Designing an antibody Fv against a PH domain-containing protein

The target is a PH domain-containing protein: MEQQIEAKLTGTDSTIDGTLEPIAYGNFTKAYEFKSVDGTLHLIIAQEADGGWIRLTGTEPYLSSWIDELAAQVG

The starting Fv, numbered sequentially along each chain, is: VH: QVQLKESGPGLVAPSQSLSITCTVSGFDLSYNDVNWVRQPPEKGLEWLGMIYPLGDTEYNSALKSRLSITKDNSKSQVFLKMNSLQTDDTARYYCAMLKIGRGRDYWGQGTLVTVSA VL: NIMMTQSPSSLAVSAGEKVTMSCKSSQSLSYNKGKKRHLAWYQQKPGQSPKLLIYWASTRYSGVPDRFTGSGSGTDFTLTINSVQTEDLAVYYCHQYLSLYTFGGGTKLEIK

Here is the predicted structure of the unmutated complex.
């Protein structure tokens, strides 16, 4: 159904390139795993029933704004 | 109805370890994080750390070497352990679900831990 | 680590007066391309647990009276109480949630 997509995060010095892959977790309607190309960042986000997004896990350093950046890139 | 309740030892001797249990109800630990915050008497709030739904943890960097947060999702319990206690670790210890960006904020009543010889 | 500094440490006012208090962060809480400001205010009344008052710098939490107003951006934020009520006796903490979590040292509000 949903396919892996290329995604970007805004880093301190440059864009952090990576991929978003749909995953299944619990009763979430949508959940995605982000992995950066260089292997240093890993985030899992999920959409709650009311449409908002949360972080389920991830690698530090982490910015809370990255949840919204990734959510905007999923269709 | 979301509730969090801390249960701790009350009095602990210096150099010993602190163990506190947070028992939650009204939400599922496999979907929600839990935070630990402490407050020394007549002083401010200090964030200690958190555990994410998937079980990874983050800690206040100043305290990280002494802290361990774990949980048991099936028992709805989160555990805080702090090693090598000193008298300035005397505080009220809270557990909280802090989904601030989602407009959700729930705190336990806190449990007082006194570190005294 | 993002450090948070509040001022003043305490103040006393009469009921009905306007109060402002300041919170400064060591780094911007406004993400470069987003407009969200990762700053919250907590209220802690004597003997109670902290309660969320304001988030996203200016959004009131459910049930918070409109006399409470949050403002500011970047590194400088203000909580304003337009007409202080006796039940507003509390310590007010600012709190950043951009990178992990940090509380300010608090501002104690007393009512004369």
């Amino acid at each position: 159904m949903e396919q892996q997509i290329e995604a970007k995060l805004t880093g301190t010095d440059s864009t952090i390139d990576g991929t978003l892959e749909p995953i299944a977790y619990g009763n979430f309607t949508k959940a995605y795993e982000f992995k950066s190309v260089d292997g240093t960042l890993h985030l899992i986000i999920a959409q709650e029933a009311d449409g908002g997004w949360i972080r389920l896990t991830g690698t530090e350093p982490y910015l809370s704004s990255w949840i919204d950046e990734l959510a905007a890139q999923v269709g | 109805q979301v509730q969090l309740k801390e249960s701790g030892p009350g009095l602990v001797a210096p150099s010993q370890s602190l163990s506190i249990t947070c028992t939650v109800s009204g939400f599922d630990l496999s979907y929600n994080d839990v935070n630990w915050v402490r407050q020394p008497p007549e002083k401010g709030l200090e964030w200690l750390g958190m555990i994410y739904p998937l079980g990874d943890t983050e800690y206040n960097s100043a305290l990280k070497s002494r802290l361990s947060i774990t949980k048991d999702n099936s028992k709805s319990q989160v555990f805080l352990k702090m090693n090598s206690l000193q008298t300035d670790d005397t505080a009220r210890y809270y557990c909280a679900m802090l989904k601030i960006g989602r407009g959700r904020d729930y705190w336990g009543q806190g449990t007082l831990v006194t570190v005294s010889a | 680590n993002i450090m948070m500094t509040q001022s003043p440490s305490s103040l006393a006012v009469s009921a009905g007066e306007k109060v402002t208090m300041s919170c400064k962060s060591s780094q911007s809480l406004s993400y470069n391309k987003g407009k969200k400001r990762h700053l919250a205010w907590y209220q802690q009344k004597p003997g109670q647990s902290p309660k969320l008052l304001i988030y996203w710098a200016s959004t009131r939490y459910s049930g918070v009276p409109d006399r409470f107003t949050g403002s500011g951006s970047g590194t400088d934020f203000t909580l304003t109480i337009n007409s202080v009520q006796t039940e507003d006796l509390a310590v007010y903490y600012c709190h950043q949630y951009l990178s992990l979590y940090t509380f300010g040292g608090g501002t104690k509000l007393e009512i004369k």

All structures and binding effects described here are computed predictions, not measurements.

What does light-chain Y97W do in CDR-L3? The mutant ranks higher and becomes the parent. Tyrosine and tryptophan each hydrogen-bond through their backbone to target S64. Elsewhere, heavy-chain K99 gains packing on target I54, heavy-chain D56 loses packing on target T57, and light-chain L98 loses a hydrogen bond to S64. These mixed changes do not clearly explain the gain.

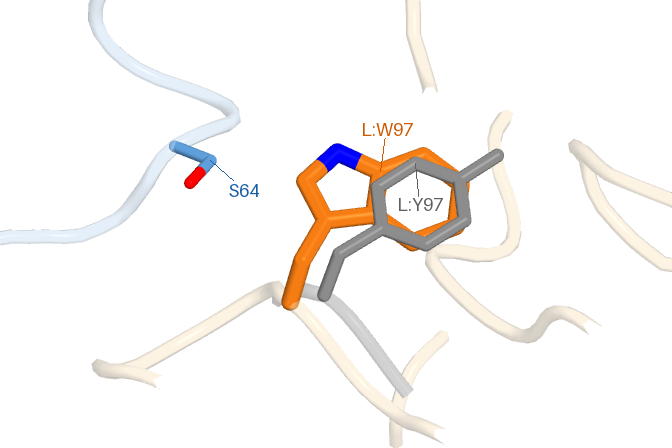
Light-chain Y97W beside target S64, with the old side chain gray, the new one orange and the target blue. Each close-up shows one of several predicted models, with close polar atoms joined by dashes; some don't hold up in repeat predictions, and the text doesn't count them.

How does heavy-chain R102K fare in CDR-H3? Predicted binding is much weaker, so arginine stays. Lysine preserves the salt bridges to target E48 and D50 and the contact with G52, but no longer lies against I54. Heavy-chain Y52 and K99 also lose packing. Positive charge alone appears insufficient here.

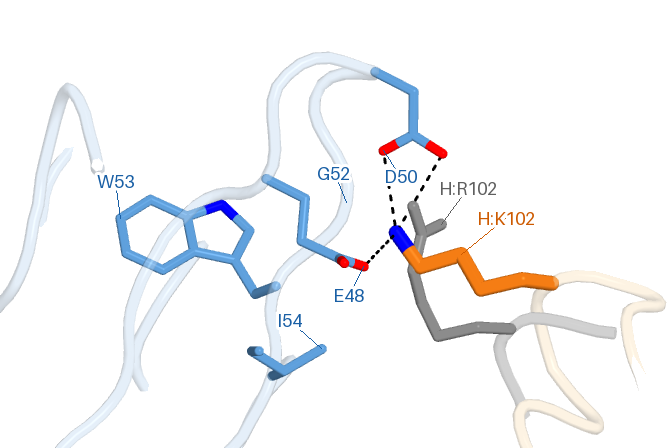
Heavy-chain R102K with target E48, D50, G52 and I54.

What follows from heavy-chain Y52N in CDR-H2? It ranks far lower and is dropped. Tyrosine hydrogen-bonds to target R55 and rests along the strand from R55 to T57. The asparagine mutant cannot be placed reliably on the target, perhaps because a small amide cannot replace the ring's broad surface.

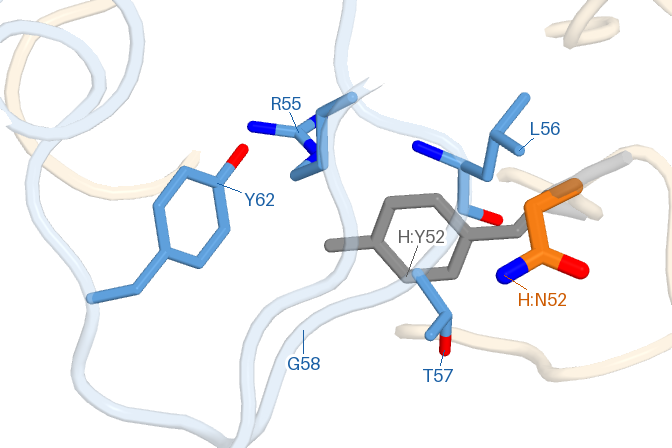
Heavy-chain Y52N laid onto the parent's pose, with target R55, L56 and T57.

Does light-chain S99M in CDR-L3 change the ranking? It makes little difference, and serine stays. Serine only grazes target Y62 and L63, whereas methionine settles against L63, a hydrophobic contact that seems to add little.

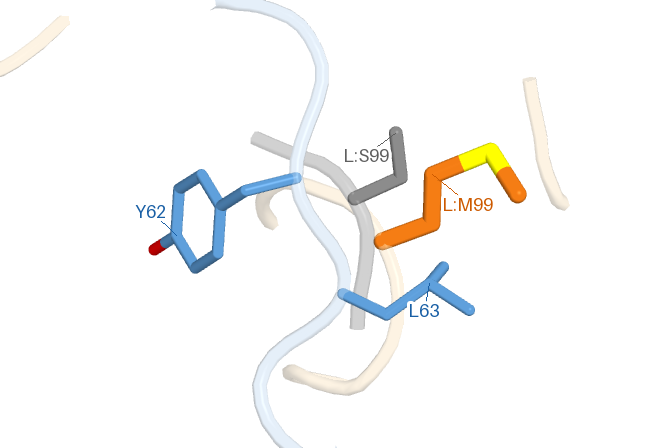
Light-chain S99M with target Y62 and L63.

What about heavy-chain D56S in CDR-H2? The substitution is computed to be very unfavorable and is discarded. Aspartate hydrogen-bonds to target T57. With serine, the Fv adopts a different pose, in which this residue touches and hydrogen-bonds to target E60. Aspartate may help hold the original alignment.

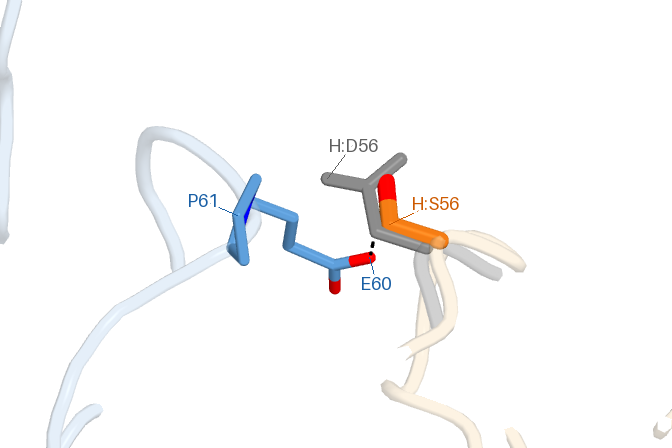
Heavy-chain D56S with target E60 and P61, the parent laid onto the new pose.

Where does heavy-chain L54R, in the same loop, rank? It falls far below the parent, which is retained. Leucine nestles among target Y25, L56 and T57, while the arginine mutant has no dependable modelled arrangement. A charged group is probably hard to accommodate on this largely nonpolar patch.

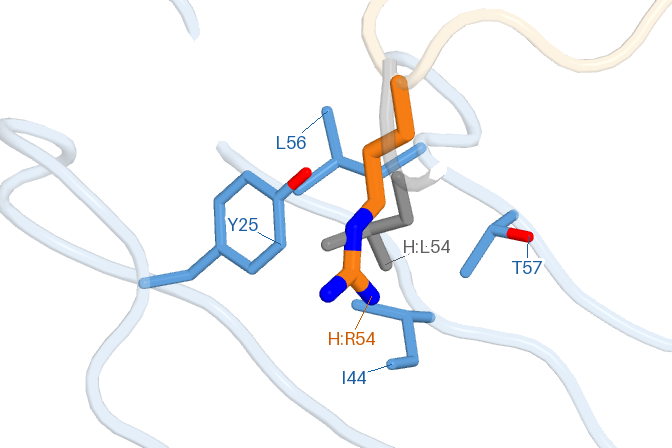
Heavy-chain L54R with target Y25, I44, L56 and T57.

What is the effect of heavy-chain Y31L in CDR-H1? It is expected to hurt and is not kept. Tyrosine covers target loop residues Y25, G26 and F28 and hydrogen-bonds to the N27 backbone. Leucine reaches only F28, and heavy-chain K99 comes off target I54. The loop seems to suit a broad ring with a polar tip.

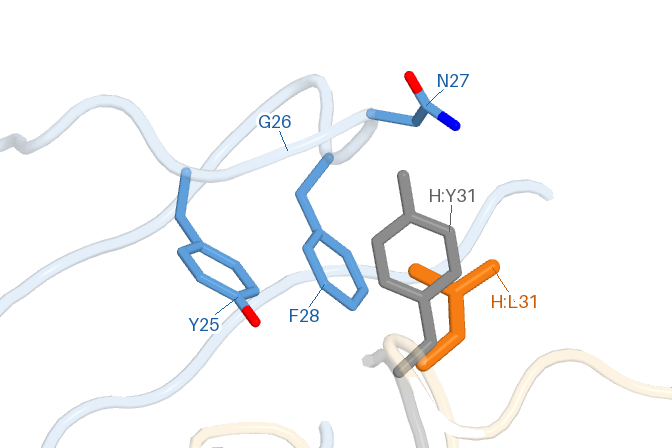
Heavy-chain Y31L with target Y25, G26, N27 and F28.

How does light-chain L98Y in CDR-L3 compare? It ranks lower, so leucine remains. Either residue touches target L63 and bonds backbone to backbone with S64, and the tyrosine mutant even adds a hydrogen bond to S64. The contacts leave this decline unexplained.

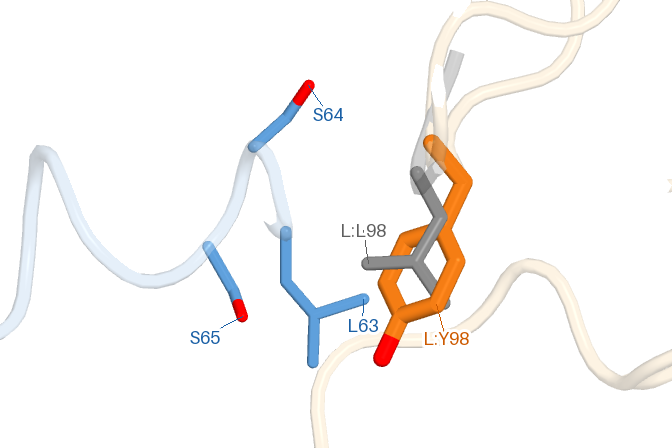
Light-chain L98Y with target L63, S64 and S65.

What happens with heavy-chain R102T? Predicted binding is far weaker, and the parent stands. Short, neutral threonine makes no lasting contact, giving up arginine's salt bridges to target E48 and D50 and its packing on G52 and I54. As with lysine, heavy-chain Y52 and K99 lose packing too.

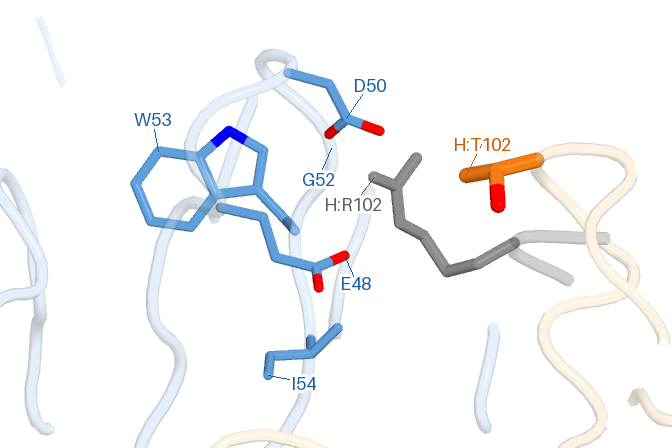
Heavy-chain R102T with target E48, D50, G52 and I54.

And heavy-chain G101R, next door in CDR-H3? This substitution is computed to be favorable and is carried forward. Glycine has no persistent partner, whereas arginine lies against I67 and forms a salt bridge with D68 on the target's helix. Light-chain K36 also gains packing on D68. A long, positively tipped side chain plausibly suits these adjacent hydrophobic and acidic residues.

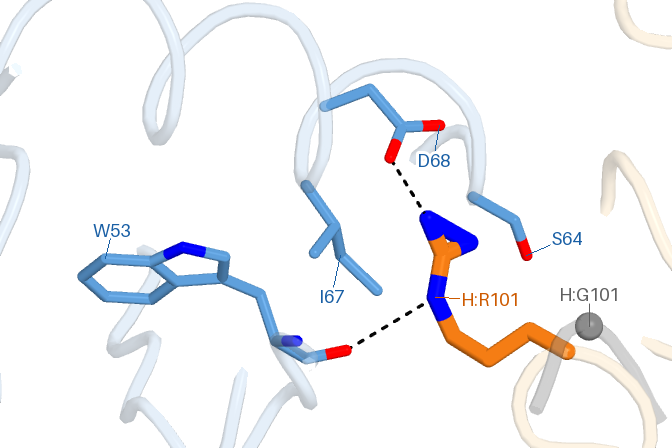
Heavy-chain G101R with target S64, I67 and D68.

How does the new parent respond to heavy-chain Y52F? The ranking is about level, and tyrosine stays. Phenylalanine loses the hydrogen bonds to target R55 and Y62 and the contact with T57, but still rests on R55 and L56. Heavy-chain E58 meanwhile gains a salt bridge to R55. Set beside the asparagine mutant, this suggests that the ring matters more than its hydroxyl.

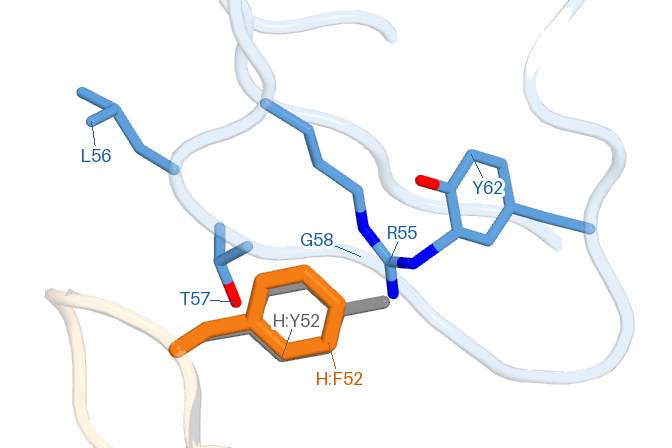
Heavy-chain Y52F with target R55, L56, T57 and Y62.

What comes of light-chain W97F? Predicted binding is weaker, so tryptophan is retained. In this parent, tryptophan presses against target S64 as well as hydrogen-bonding to it through the backbone. Phenylalanine scarcely reaches S64, so the larger indole may seat the loop better.

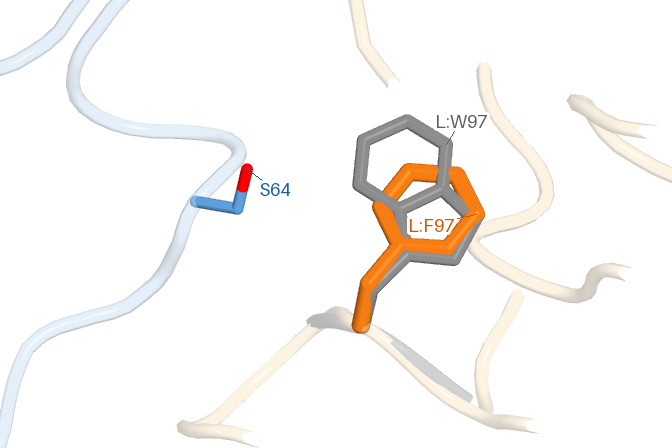
Light-chain W97F with target S64.

Does light-chain S99L shift the prediction? It leaves the ranking essentially unchanged and is not adopted. Like methionine, leucine turns serine's glancing contact into packing on target L63. Light-chain Y31 also trades packing on target S65 and E69 for L63 and hydrogen bonds to the G11 and T12 backbone, with no evident net benefit.

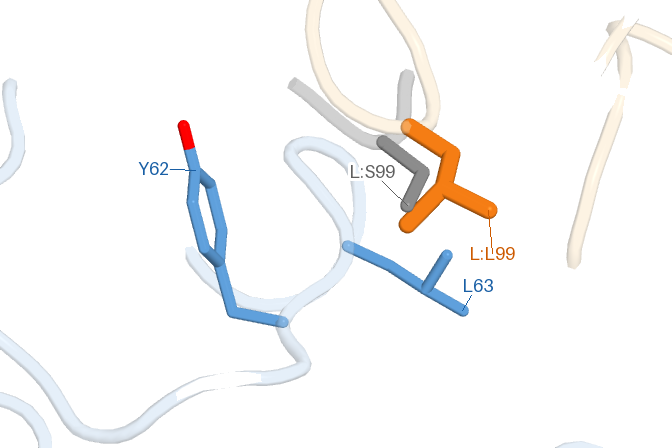
Light-chain S99L with target Y62 and L63.

What does heavy-chain K99Q do in CDR-H3? It is expected to help and joins the parent. Glutamine gives up lysine's salt bridge to target E48 but stays against I54. Salt bridges appear elsewhere, from heavy-chain E58 to target R55 and from heavy-chain framework residue K64 to target E60. The benefit may be indirect, with lysine's charge dispensable because heavy-chain R102 already pairs with E48.

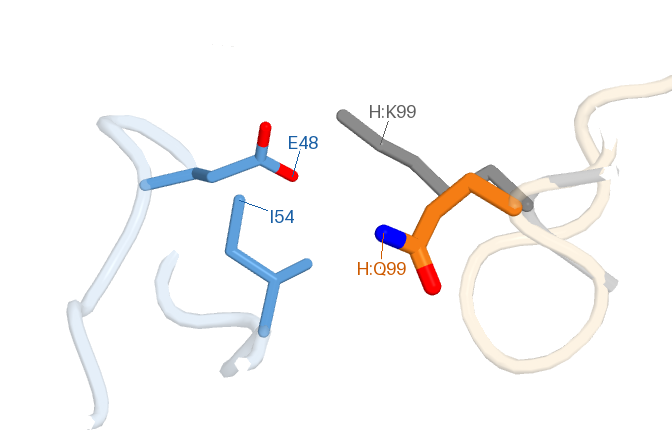
Heavy-chain K99Q with target E48 and I54.

How does heavy-chain R102T fare now that Q99 and R101 share its loop? It again ranks far lower and is set aside. Threonine touches target G52 this time, but lacks arginine's contacts with E48, D50 and I54. The neighboring arginine apparently cannot compensate.

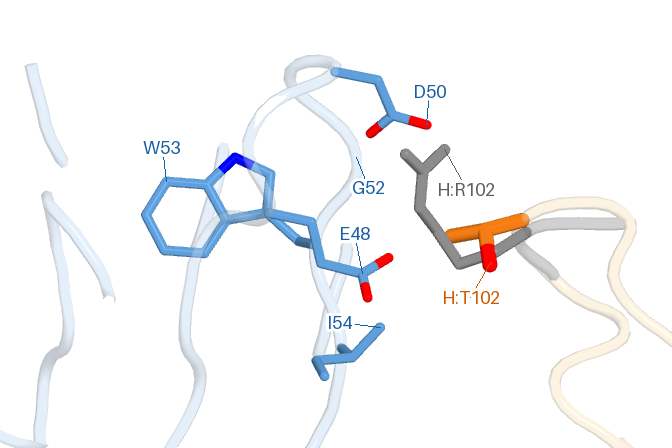
Heavy-chain R102T in the updated parent, with target E48, D50, G52 and I54.

What if heavy-chain R101G restores the original glycine? Predicted binding becomes much weaker, so arginine is kept. Its salt bridge to target D68, packing on I67 and hydrogen bond to the S64 backbone all disappear. Heavy-chain Y31 also loses target G26, and heavy-chain Q99 loses target I54. The reversal supports a role for arginine in anchoring CDR-H3 to the helix.

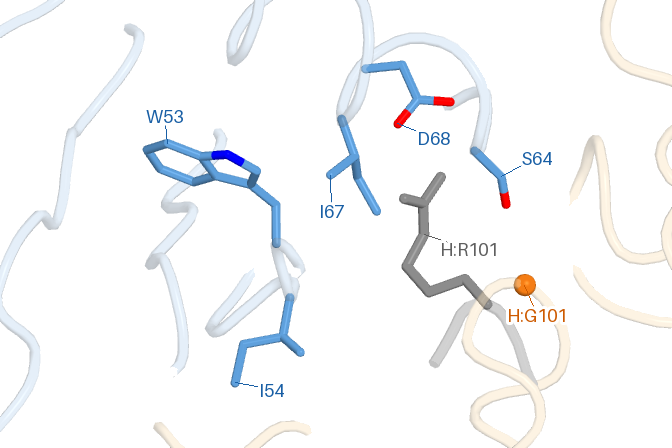
Heavy-chain R101G with target I54, S64, I67 and D68.

Where does heavy-chain R102H land? It is computed to be strongly unfavorable and is dropped. Histidine keeps contact with target G52 and adds a hydrogen bond to the W53 backbone, but forfeits the E48 and D50 salt bridges and the I54 packing. Heavy-chain Y31 and Q99 lose some packing as well. Every replacement tried here loses I54, suggesting that arginine's shape counts along with its charge.

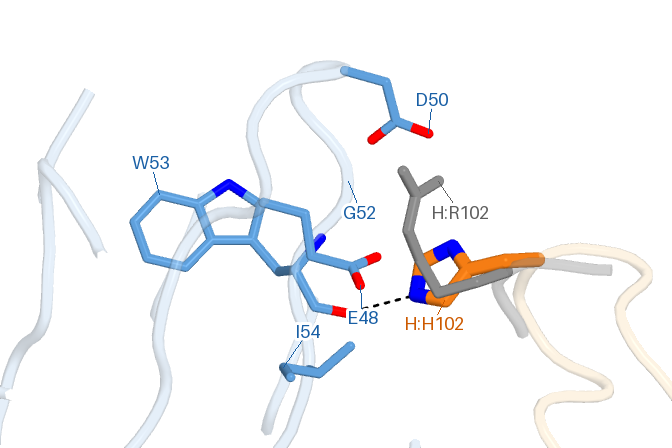
Heavy-chain R102H with target E48, D50, G52, W53 and I54.

What is the result of heavy-chain L54M? It ranks about the same as the parent, and leucine stays. Methionine preserves the packing on target Y25, L56 and T57 and the backbone hydrogen bond with L56, while also reaching I44. Heavy-chain Y52 and E58 gain contacts with target Y62. The patch seems to accept either hydrophobic side chain.

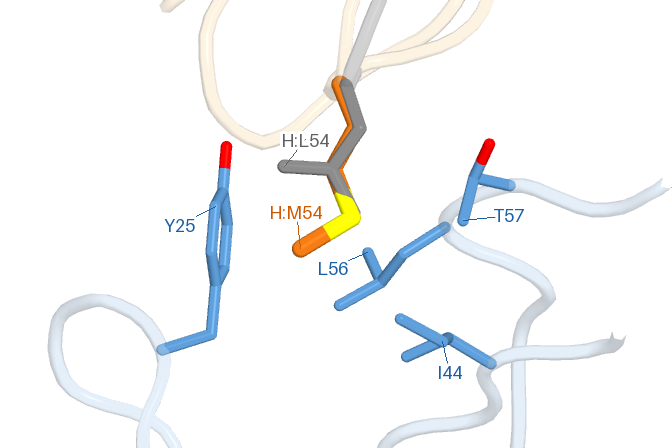
Heavy-chain L54M with target Y25, I44, L56 and T57.

The best design combines light-chain Y97W with heavy-chain K99Q/G101R. It ranks far above the start and has a confidently predicted interface. Its sequence is: VH: QVQLKESGPGLVAPSQSLSITCTVSGFDLSYNDVNWVRQPPEKGLEWLGMIYPLGDTEYNSALKSRLSITKDNSKSQVFLKMNSLQTDDTARYYCAMLQIRRGRDYWGQGTLVTVSA VL: NIMMTQSPSSLAVSAGEKVTMSCKSSQSLSYNKGKKRHLAWYQQKPGQSPKLLIYWASTRYSGVPDRFTGSGSGTDFTLTINSVQTEDLAVYYCHQWLSLYTFGGGTKLEIK

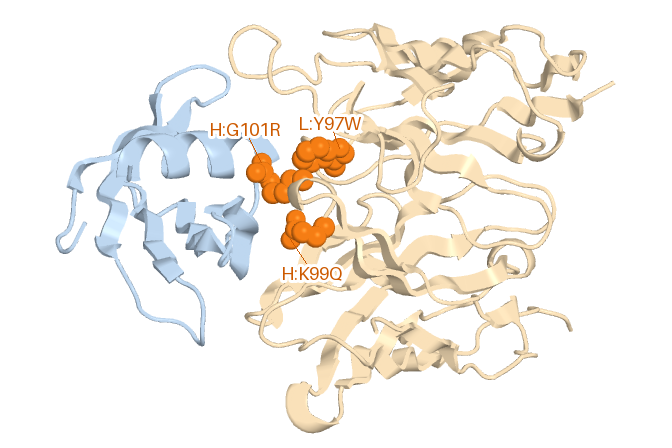
The final complex, with the target pale blue, the binder pale orange and side chains that differ from the start as orange spheres.

Against this target, the predictions favor CDR-H3 arginines that combine charge pairing with packing. Heavy-chain R102 engages target E48, D50 and I54, while heavy-chain R101 engages target I67 and D68. Positive charge is not preferred throughout the loop, since glutamine outranks lysine at heavy-chain position 99.

Along the target's strand at R55 to T57, the predictions favor an aromatic ring at heavy-chain position 52, leucine or methionine at 54, and aspartate at 56. Heavy-chain Y31 suits the target loop from Y25 to F28. Near target S64, tryptophan is preferred at light-chain position 97 and leucine at 98, while a larger hydrophobic residue at 99 brings no clear gain.

The changes to avoid most, judging by predicted binding, are in the heavy chain: replacing R101 or R102, or introducing Y52N, L54R or D56S. Heavy-chain Y31L and light-chain W97F or L98Y carry smaller computed penalties.